# Substitutions in a minibinder against CheW

The target was the chemotaxis protein CheW.

Target sequence: MPEKEKSMHKSCQVLTFKLEEEIYGVDIMSVREVLDYTSVTKVPQTPEYMVGVINLRGNVVPVIDLKQKFGMKKTAKTVNTCIIIVEVDIDEESTVLGALADSVQEVVEFDGASIEEAPKIGTQLKTAFIDGMAKKEDGFVILLNVNSVFSTNELVNIATTTEMLQAKTPAHDPVEASV

Starting binder sequence: DEEIERLRRLAKEMFRLQREYFRLKKEAEKRGEDSEAHARTYRRYLRFFIRYFVELREAIERARRRQ

Backbone model:
């Protein structure tokens, strides 16, 4: 009787957040923490979507503006603005980065059967990092694949900048913004 | 089986509690009572809930493998 289990449509738990008017979600297993946004140290000569860096418990973590990466308006600092710390895996390497969001929402569980294929919207690049759409009450949550949002070259540039700054940063000073 | 089901019930209760905290945050915002302190408190709780969700999911997977 356990022969025909639906393991290929596994349920998922996602952290939901807003970018402008839409709700996005990422797999909670990719999320390390959510931080207050108060300030980020700007780094010269980086792509516009790279806001800067923070010192997270002695580690230099790059902070990325997802709205700018997706071609939206720059994220404004409000009482709700936050940094979602995620682990991104590409080519057997793992990179930690912070993603700005207009607000963090909640953790929601979706049945795999409730996840629909994303419709093609605009360019191929926008759909390449969307795993699907999950229905929630009155709308949809756009499910992002954090591992697909950045190209290998973009991640290498971010990692190289971070490694250079890490070599100059004391190892045990935590980020003050999280208090 | 019984341990797995207990852990799943615990995870569902953690989801419920986290959603209740989010609802309370939204209500405070609507009344104009939201503050930086309230938003920071909610995010601290959310960080705690995220860690518990991950730990519970790992525990469920370990229990499955022992079967």
């Amino acid at each position: 009787m356990p022969e025909k289990e639906k393991s290929m449509h596994k349920s998922c738990q996602v952290l939901t957040f807003k970018l402008e008017e839409e709700i996005y979600g990422v797999d909670i297993m990719s999320v390390r923490e959510v931080l207050d946004y108060t300030s980020v140290t700007k780094v010269p000569q980086t792509p516009e979507y790279m806001v800067g860096v923070i010192n997270l418990r002695g580690n230099v973590v790059p902070v990325i503006d997802l709205k700018q990466k997706f071609g939206m308006k720059k994220t404004a600092k409000t009482v709700n603005t936050c940094i979602i710390i995620v682990e991104v895996d590409i080519d057997e390497e793992s990179t930690v980065l912070g993603a700005l969001a207009d607000s963090v929402q909640e953790v929601v569980e979706f049945d795999g059967a409730s996840i629909e294929e994303a419709p093609k919207i605009g360019t191929q690049l926008k759909t390449a990092f969307i795993d699907g759409m999950a229905k929630k009450e009155d709308g949809f949550v756009i499910l992002l694949n954090v591992n697909s949002v950045f190209s290998t070259n973009e991640l290498v540039n971010i990692a190289t900048t971070t490694e250079m700054l890490q070599a100059k940063t004391p190892a045990h000073d935590p980020v003050e913004a999280s208090v | 089986d019984e341990e797995i089901e207990r852990l799943r019930r615990l995870a569902k209760e953690m989801f419920r509690l986290q959603r209740e905290y989010f609802r309370l945050k939204k209500e405070a915002e609507k009344r104009g009572e939201d503050s930086e302190a309230h938003a920071r408190t909610y995010r601290r709780y959310l960080r705690f809930f995220i860690r518990y969700f991950v730990e519970l999911r790992e525990a469920i997977e370990r229990a499955r493998r022992r079967q």

All structures and outcomes reported here are computed predictions, plausible but not confirmed by measurement.

## Step 1: L46->F

The substitution L46->F, in binder helix 2, was computed to be highly unfavorable relative to the starting design, which remained the reference. Leucine had rested against target L15 and V104, whereas the variant could not be placed reliably on CheW. The larger, rigid ring may have fitted this hydrophobic patch poorly.

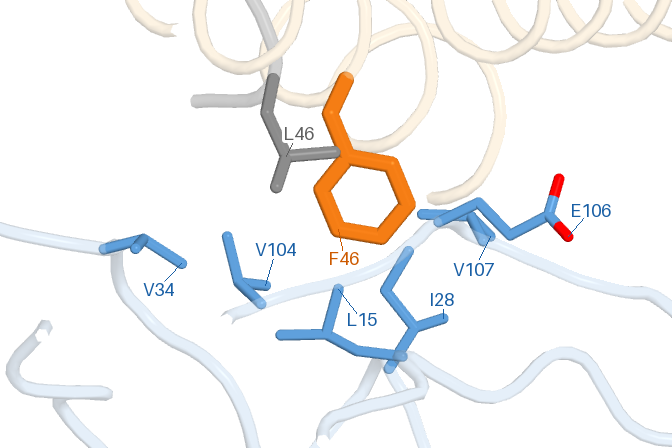
L46->F is overlaid on the earlier pose, with the old side chain gray, the new one orange and target residues, including L15 and V104, blue. Only one of the repeated predictions is pictured each time, with dashes for its possible hydrogen bonds; only those that persist from model to model count as bonds in the text.

## Step 2: F22->D and Y42->K

Combining F22->D in helix 1 with Y42->K in helix 2 gave a large predicted loss. Binder F22 had covered target Q105 and E106, and Y42 had hydrogen-bonded to the Q105 backbone. No dependable binding mode remained. Removing aromatic surface or placing an acid near target E106 could have contributed, but the substitutions were not separated.

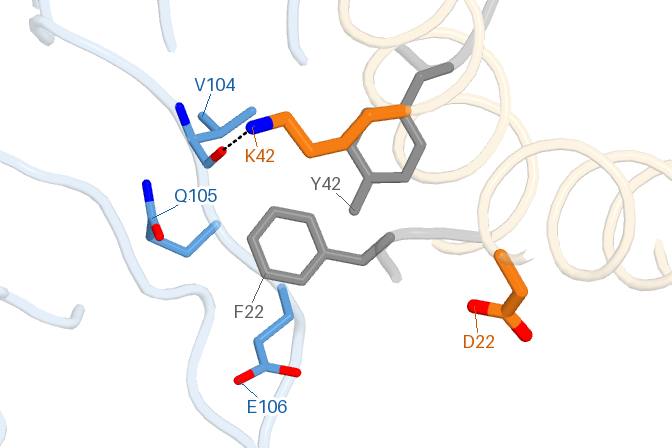
F22->D and Y42->K are shown beside target V104, Q105 and E106.

## Step 3: F53->Y

With F53->Y in helix 2, the binder far outperformed the reference in silico and replaced it. Phenylalanine had contacted target I28, while tyrosine also reached M29, and the binder shifted position. Its Y42 moved its hydrogen bond from the backbone of target Q105 to that of V104, its L46 met target V107, and its R47 took over from R43 the salt bridge to target D36. Binder E36 lost contact with target V79. The benefit may have come from this rearrangement as much as from the added hydroxyl's immediate surroundings.

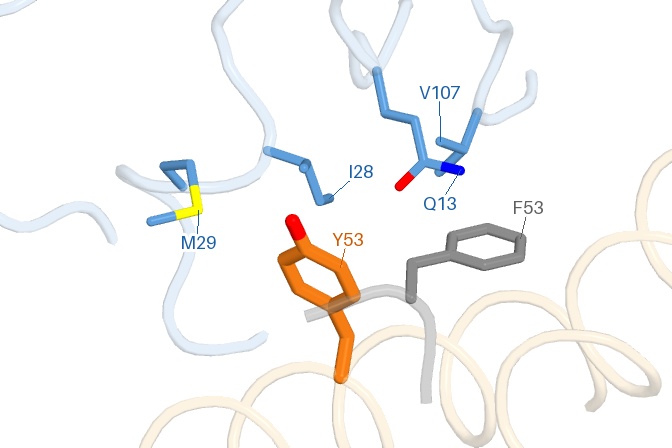
F53->Y is shown with target Q13, I28, M29 and V107.

## Step 4: Y42->F and Y53->N

Together, Y42->F and Y53->N were predicted to weaken binding severely, and no trustworthy complex emerged. The first removed the hydroxyl that bonded to the backbone of target V104, and the second removed the ring lying against target I28 and M29. Either could have been responsible.

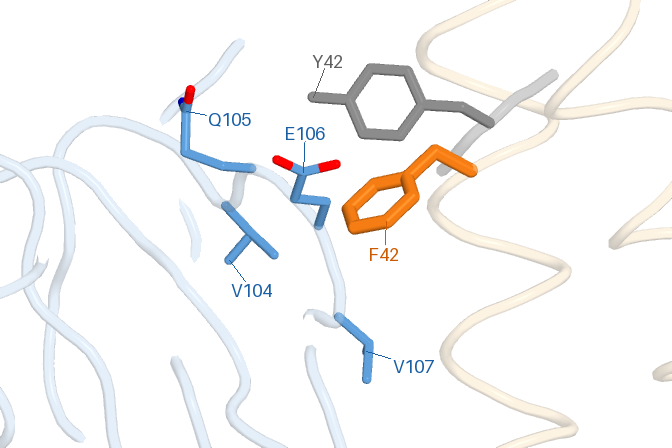
Y42->F is shown next to target V104 through V107.

## Step 5: Y42->F and R43->M

A large predicted loss followed the adjacent helix 2 substitutions Y42->F and R43->M. Binder Y42 had bonded to the backbone of target V104, while R43 had only grazed target N80. The pair removed a hydroxyl and a positive charge, but the variant's placement was too uncertain to show which mattered.

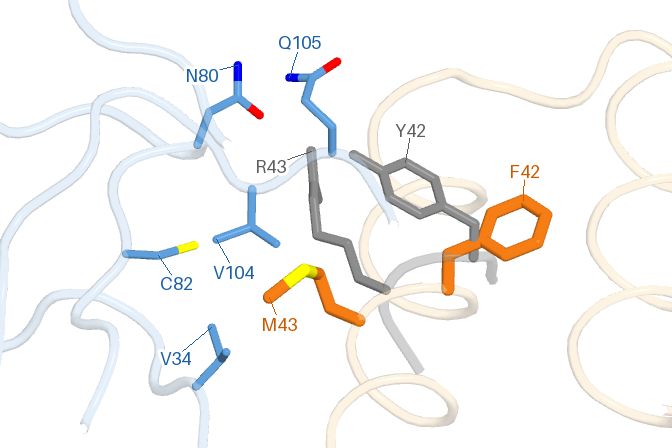
Y42->F and R43->M appear with target V34, N80, C82, V104 and Q105.

## Step 6: Y42->F and Y53->F

The variant carrying Y42->F and Y53->F greatly underperformed in silico and had no well-defined position on CheW. The tyrosines had respectively bonded to the backbone of target V104 and contacted target I28 and M29. Since both rings were retained, at least one hydroxyl appeared important in this reference.

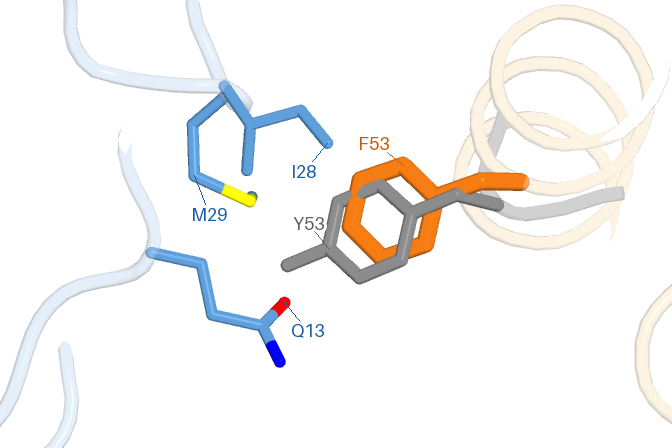
Y53->F is shown near target Q13, I28 and M29.

## Step 7: F22->R and F49->L

Pairing F22->R in helix 1 with F49->L in helix 2 was computed to be strongly unfavorable. Binder F22 had lain across target Q105 and E106, and binder F49 against target I28 and V107. The new contacts could not be assigned reliably. A flexible cation and a smaller aliphatic group may have been poor replacements for the rings, although their individual effects were unknown.

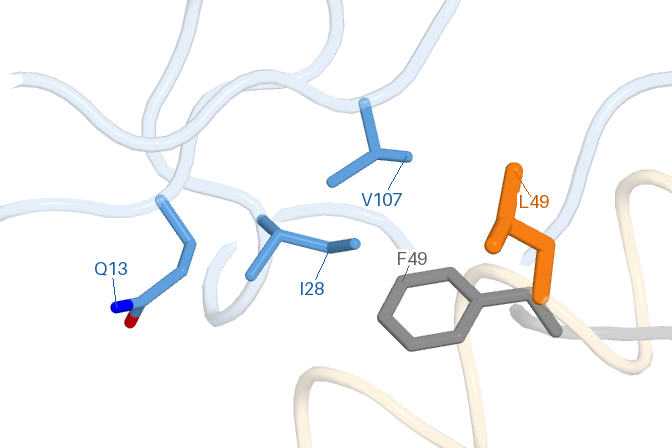
F49->L appears alongside target Q13, I28 and V107.

## Step 8: Y53->N

On its own, Y53->N produced a large predicted loss. The tyrosine had leaned on target I28 and M29, and with the short, polar amide no convincing binding mode was found. This substitution alone could therefore have accounted for the outcome of step 4.

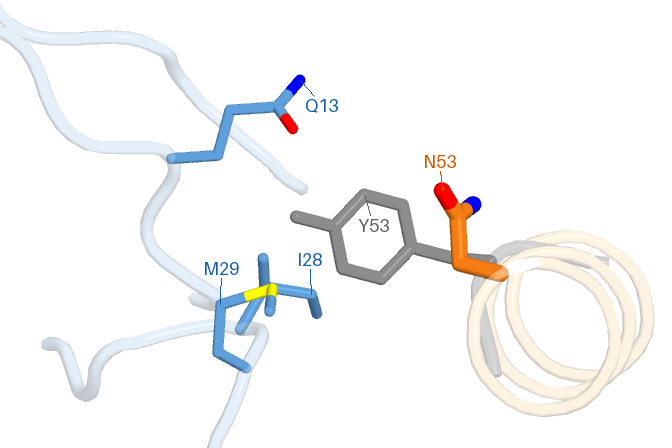
Y53->N is shown with target Q13, I28 and M29.

## Step 9: T41->K and Y53->N

Introducing T41->K with Y53->N was predicted to strengthen binding, and both entered the reference. Position 41, in helix 2, made no persistent target contact before or after, and N53 only brushed target Q13, I28 and M29. Binder Y42 gained packing and a backbone hydrogen bond with target Q105, while binder L46 eased away from target L15 and V104.

Only K41 distinguished this variant from that of step 8, so it made the difference when N53 was present. Direct contacts did not explain how. A ring at position 53 was evidently not always required.

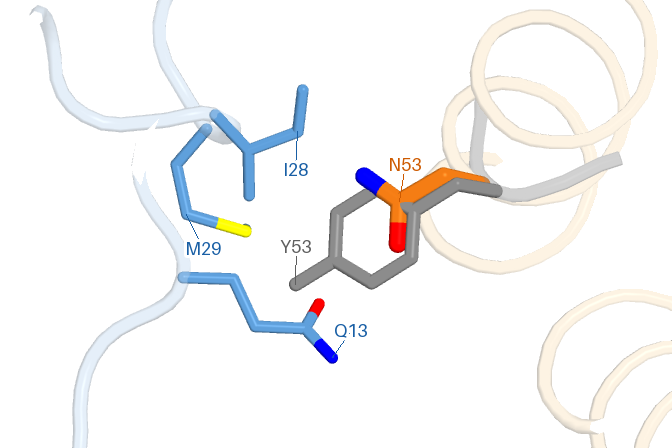
Y53->N appears beside target Q13, I28 and M29.

## Step 10: L46->Y and N53->D

The combination of L46->Y and N53->D underperformed by a wide margin in silico, leaving the complex unresolved. Binder L46 had lightly touched target L15, V104, Q105 and V107, and binder N53 had sat near target Q13, I28 and M29. Crowding by a ring at position 46 would agree with step 1, but a negative charge beside hydrophobic residues could also have been costly.

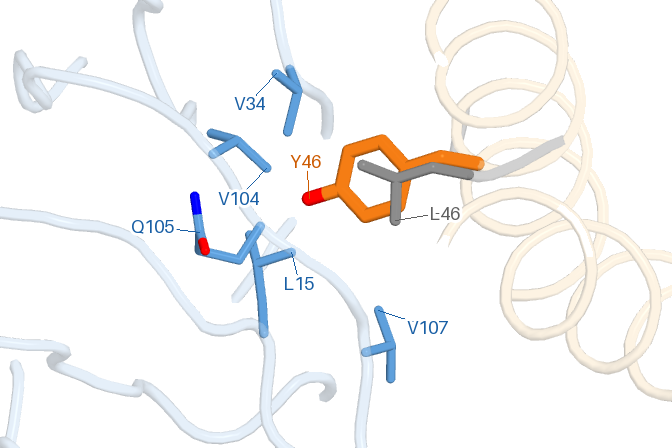
L46->Y is overlaid on the earlier pose, with target L15, V34, V104, Q105 and V107.

## Step 11: Y52->F

Y52->F, in helix 2, was computed to be unfavorable. Neither side chain engaged CheW consistently, so the interface contacts offered no explanation.

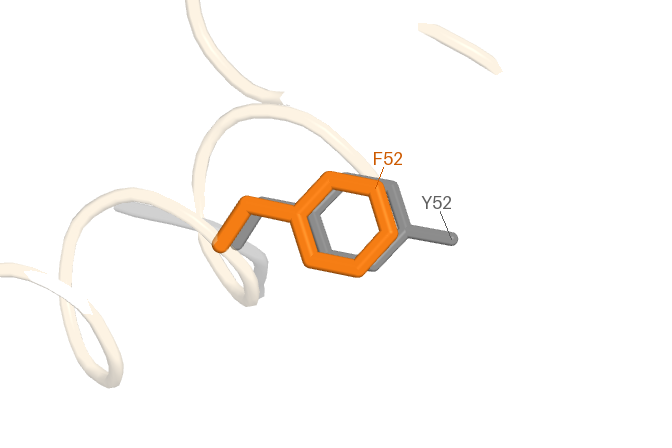
Y52->F is shown with no target residue near enough to draw.

## Step 12: N53->M

N53->M left predicted binding essentially unchanged, and the reference kept asparagine. Both side chains only skimmed target Q13, I28 and M29, although binder L46 regained its packing against target L15. Greater hydrophobicity at position 53 thus brought no evident advantage in this background.

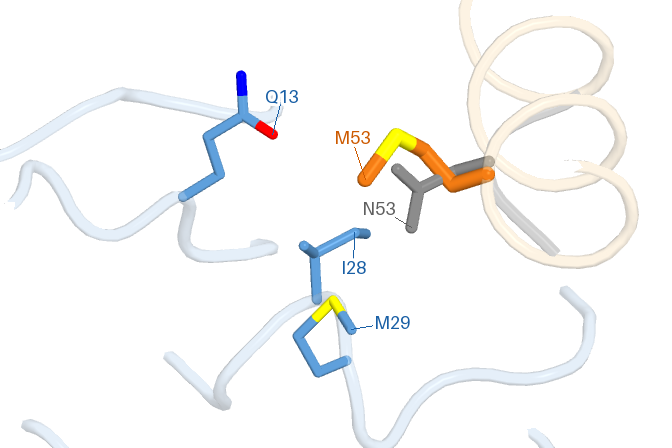
N53->M is shown near target Q13, I28 and M29.

## Step 13: Q18->M and F22->Y

In helix 1, Q18->M with F22->Y was predicted to weaken binding sharply, and the binder could not be positioned with confidence. Its Q18 had contacted target V107 and hydrogen-bonded to that residue's backbone, a role methionine cannot readily fill. Tyrosine added a hydroxyl to the ring that had covered target Q105 and E106. Losing the amide was a plausible cause, but was not tested alone.

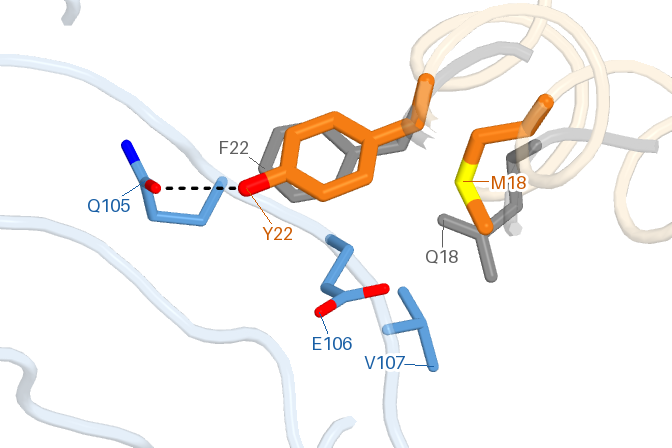
Q18->M and F22->Y appear with target Q105, E106 and V107.

## Step 14: Y42->F and R43->M

Applied to the current reference, Y42->F and R43->M yielded a predicted gain and were carried forward. Position 42 gave up its hydrogen bonds to the backbone of target V104 and Q105, but kept its packing against Q105 and extended it to E106. Binder R43 had lacked a stable partner, whereas M43 made glancing contact with target V34 and C82. Binder L46 again met target L15.

Nonpolar contact may have compensated for the lost bonds, though neither substitution could be credited alone. The same pair had been highly unfavorable in step 5, so its effect depended on the intervening changes at position 41, position 53 or both.

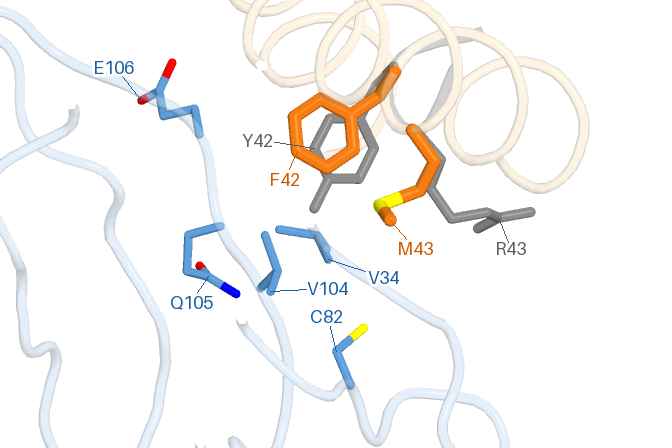
Y42->F and R43->M are shown with target V34, C82, V104, Q105 and E106.

## Step 15: F15->Y

The helix 1 substitution F15->Y was computed to be roughly neutral and was not retained. Both rings contacted target V107 and V108. Tyrosine exchanged contact with target Q13 for packing and a backbone hydrogen bond at target E109, changes that may have offset each other.

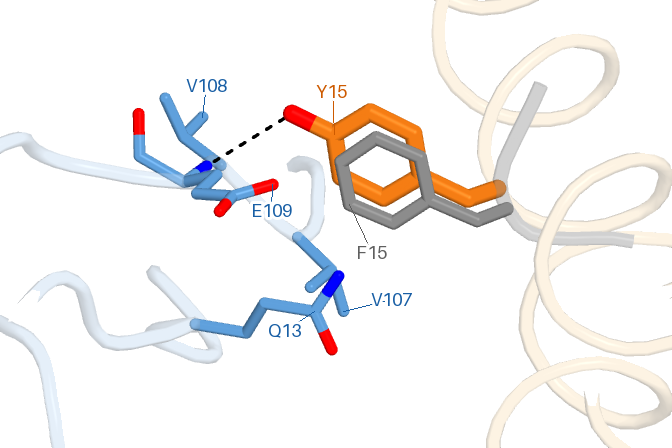
F15->Y is shown beside target Q13, V107, V108 and E109.

## Final design and target preferences

The best design came from step 14 and far outperformed the start in silico. It differed by T41->K, Y42->F, R43->M and F53->N.

Final binder sequence: DEEIERLRRLAKEMFRLQREYFRLKKEAEKRGEDSEAHARKFMRYLRFFIRYNVELREAIERARRRQ

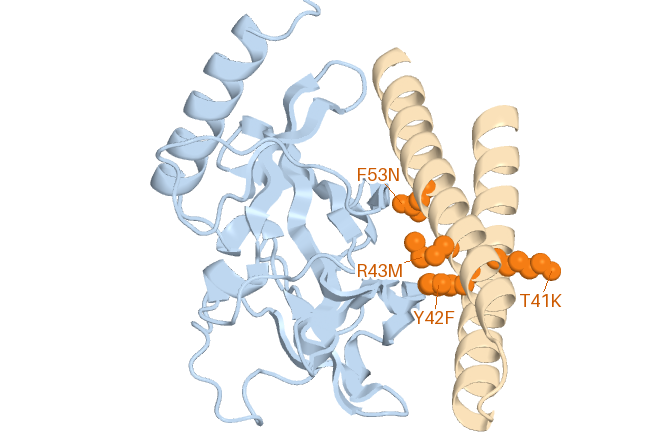
The final complex is shown with CheW pale blue, the binder pale orange and the side chains that differ from the start as orange spheres.

The predictions favored aromatic cover along the target strand from Q105 to V108, supplied by binder F15, F22 and F42, with tyrosine tolerated at position 15. Binder Q18 added an amide for the backbone of target V107, and binder R19 a positive charge for target E106. Nearby, the favored design placed leucine at position 46 against target L15 and V107, and phenylalanine at 49 against target I28 and V107. Nonpolar binder I50 and V54 covered the target's V31 to V34 region, while binder R47 and R57 bonded to the target backbone, and R47 also paired with target D36. Binder positions 19, 47, 50, 54 and 57 were never varied, so their roles rested on modelled contacts alone.

The predictions disfavored rings at binder position 46 and removal of the Y52 hydroxyl. On the evidence of paired substitutions only, they also argued against charge at 22 or 53 and replacement of Q18 or F49. Other preferences depended on context: N53 was favored only alongside K41, and F42 with M43 only once both were present, so these residues were best treated as a set.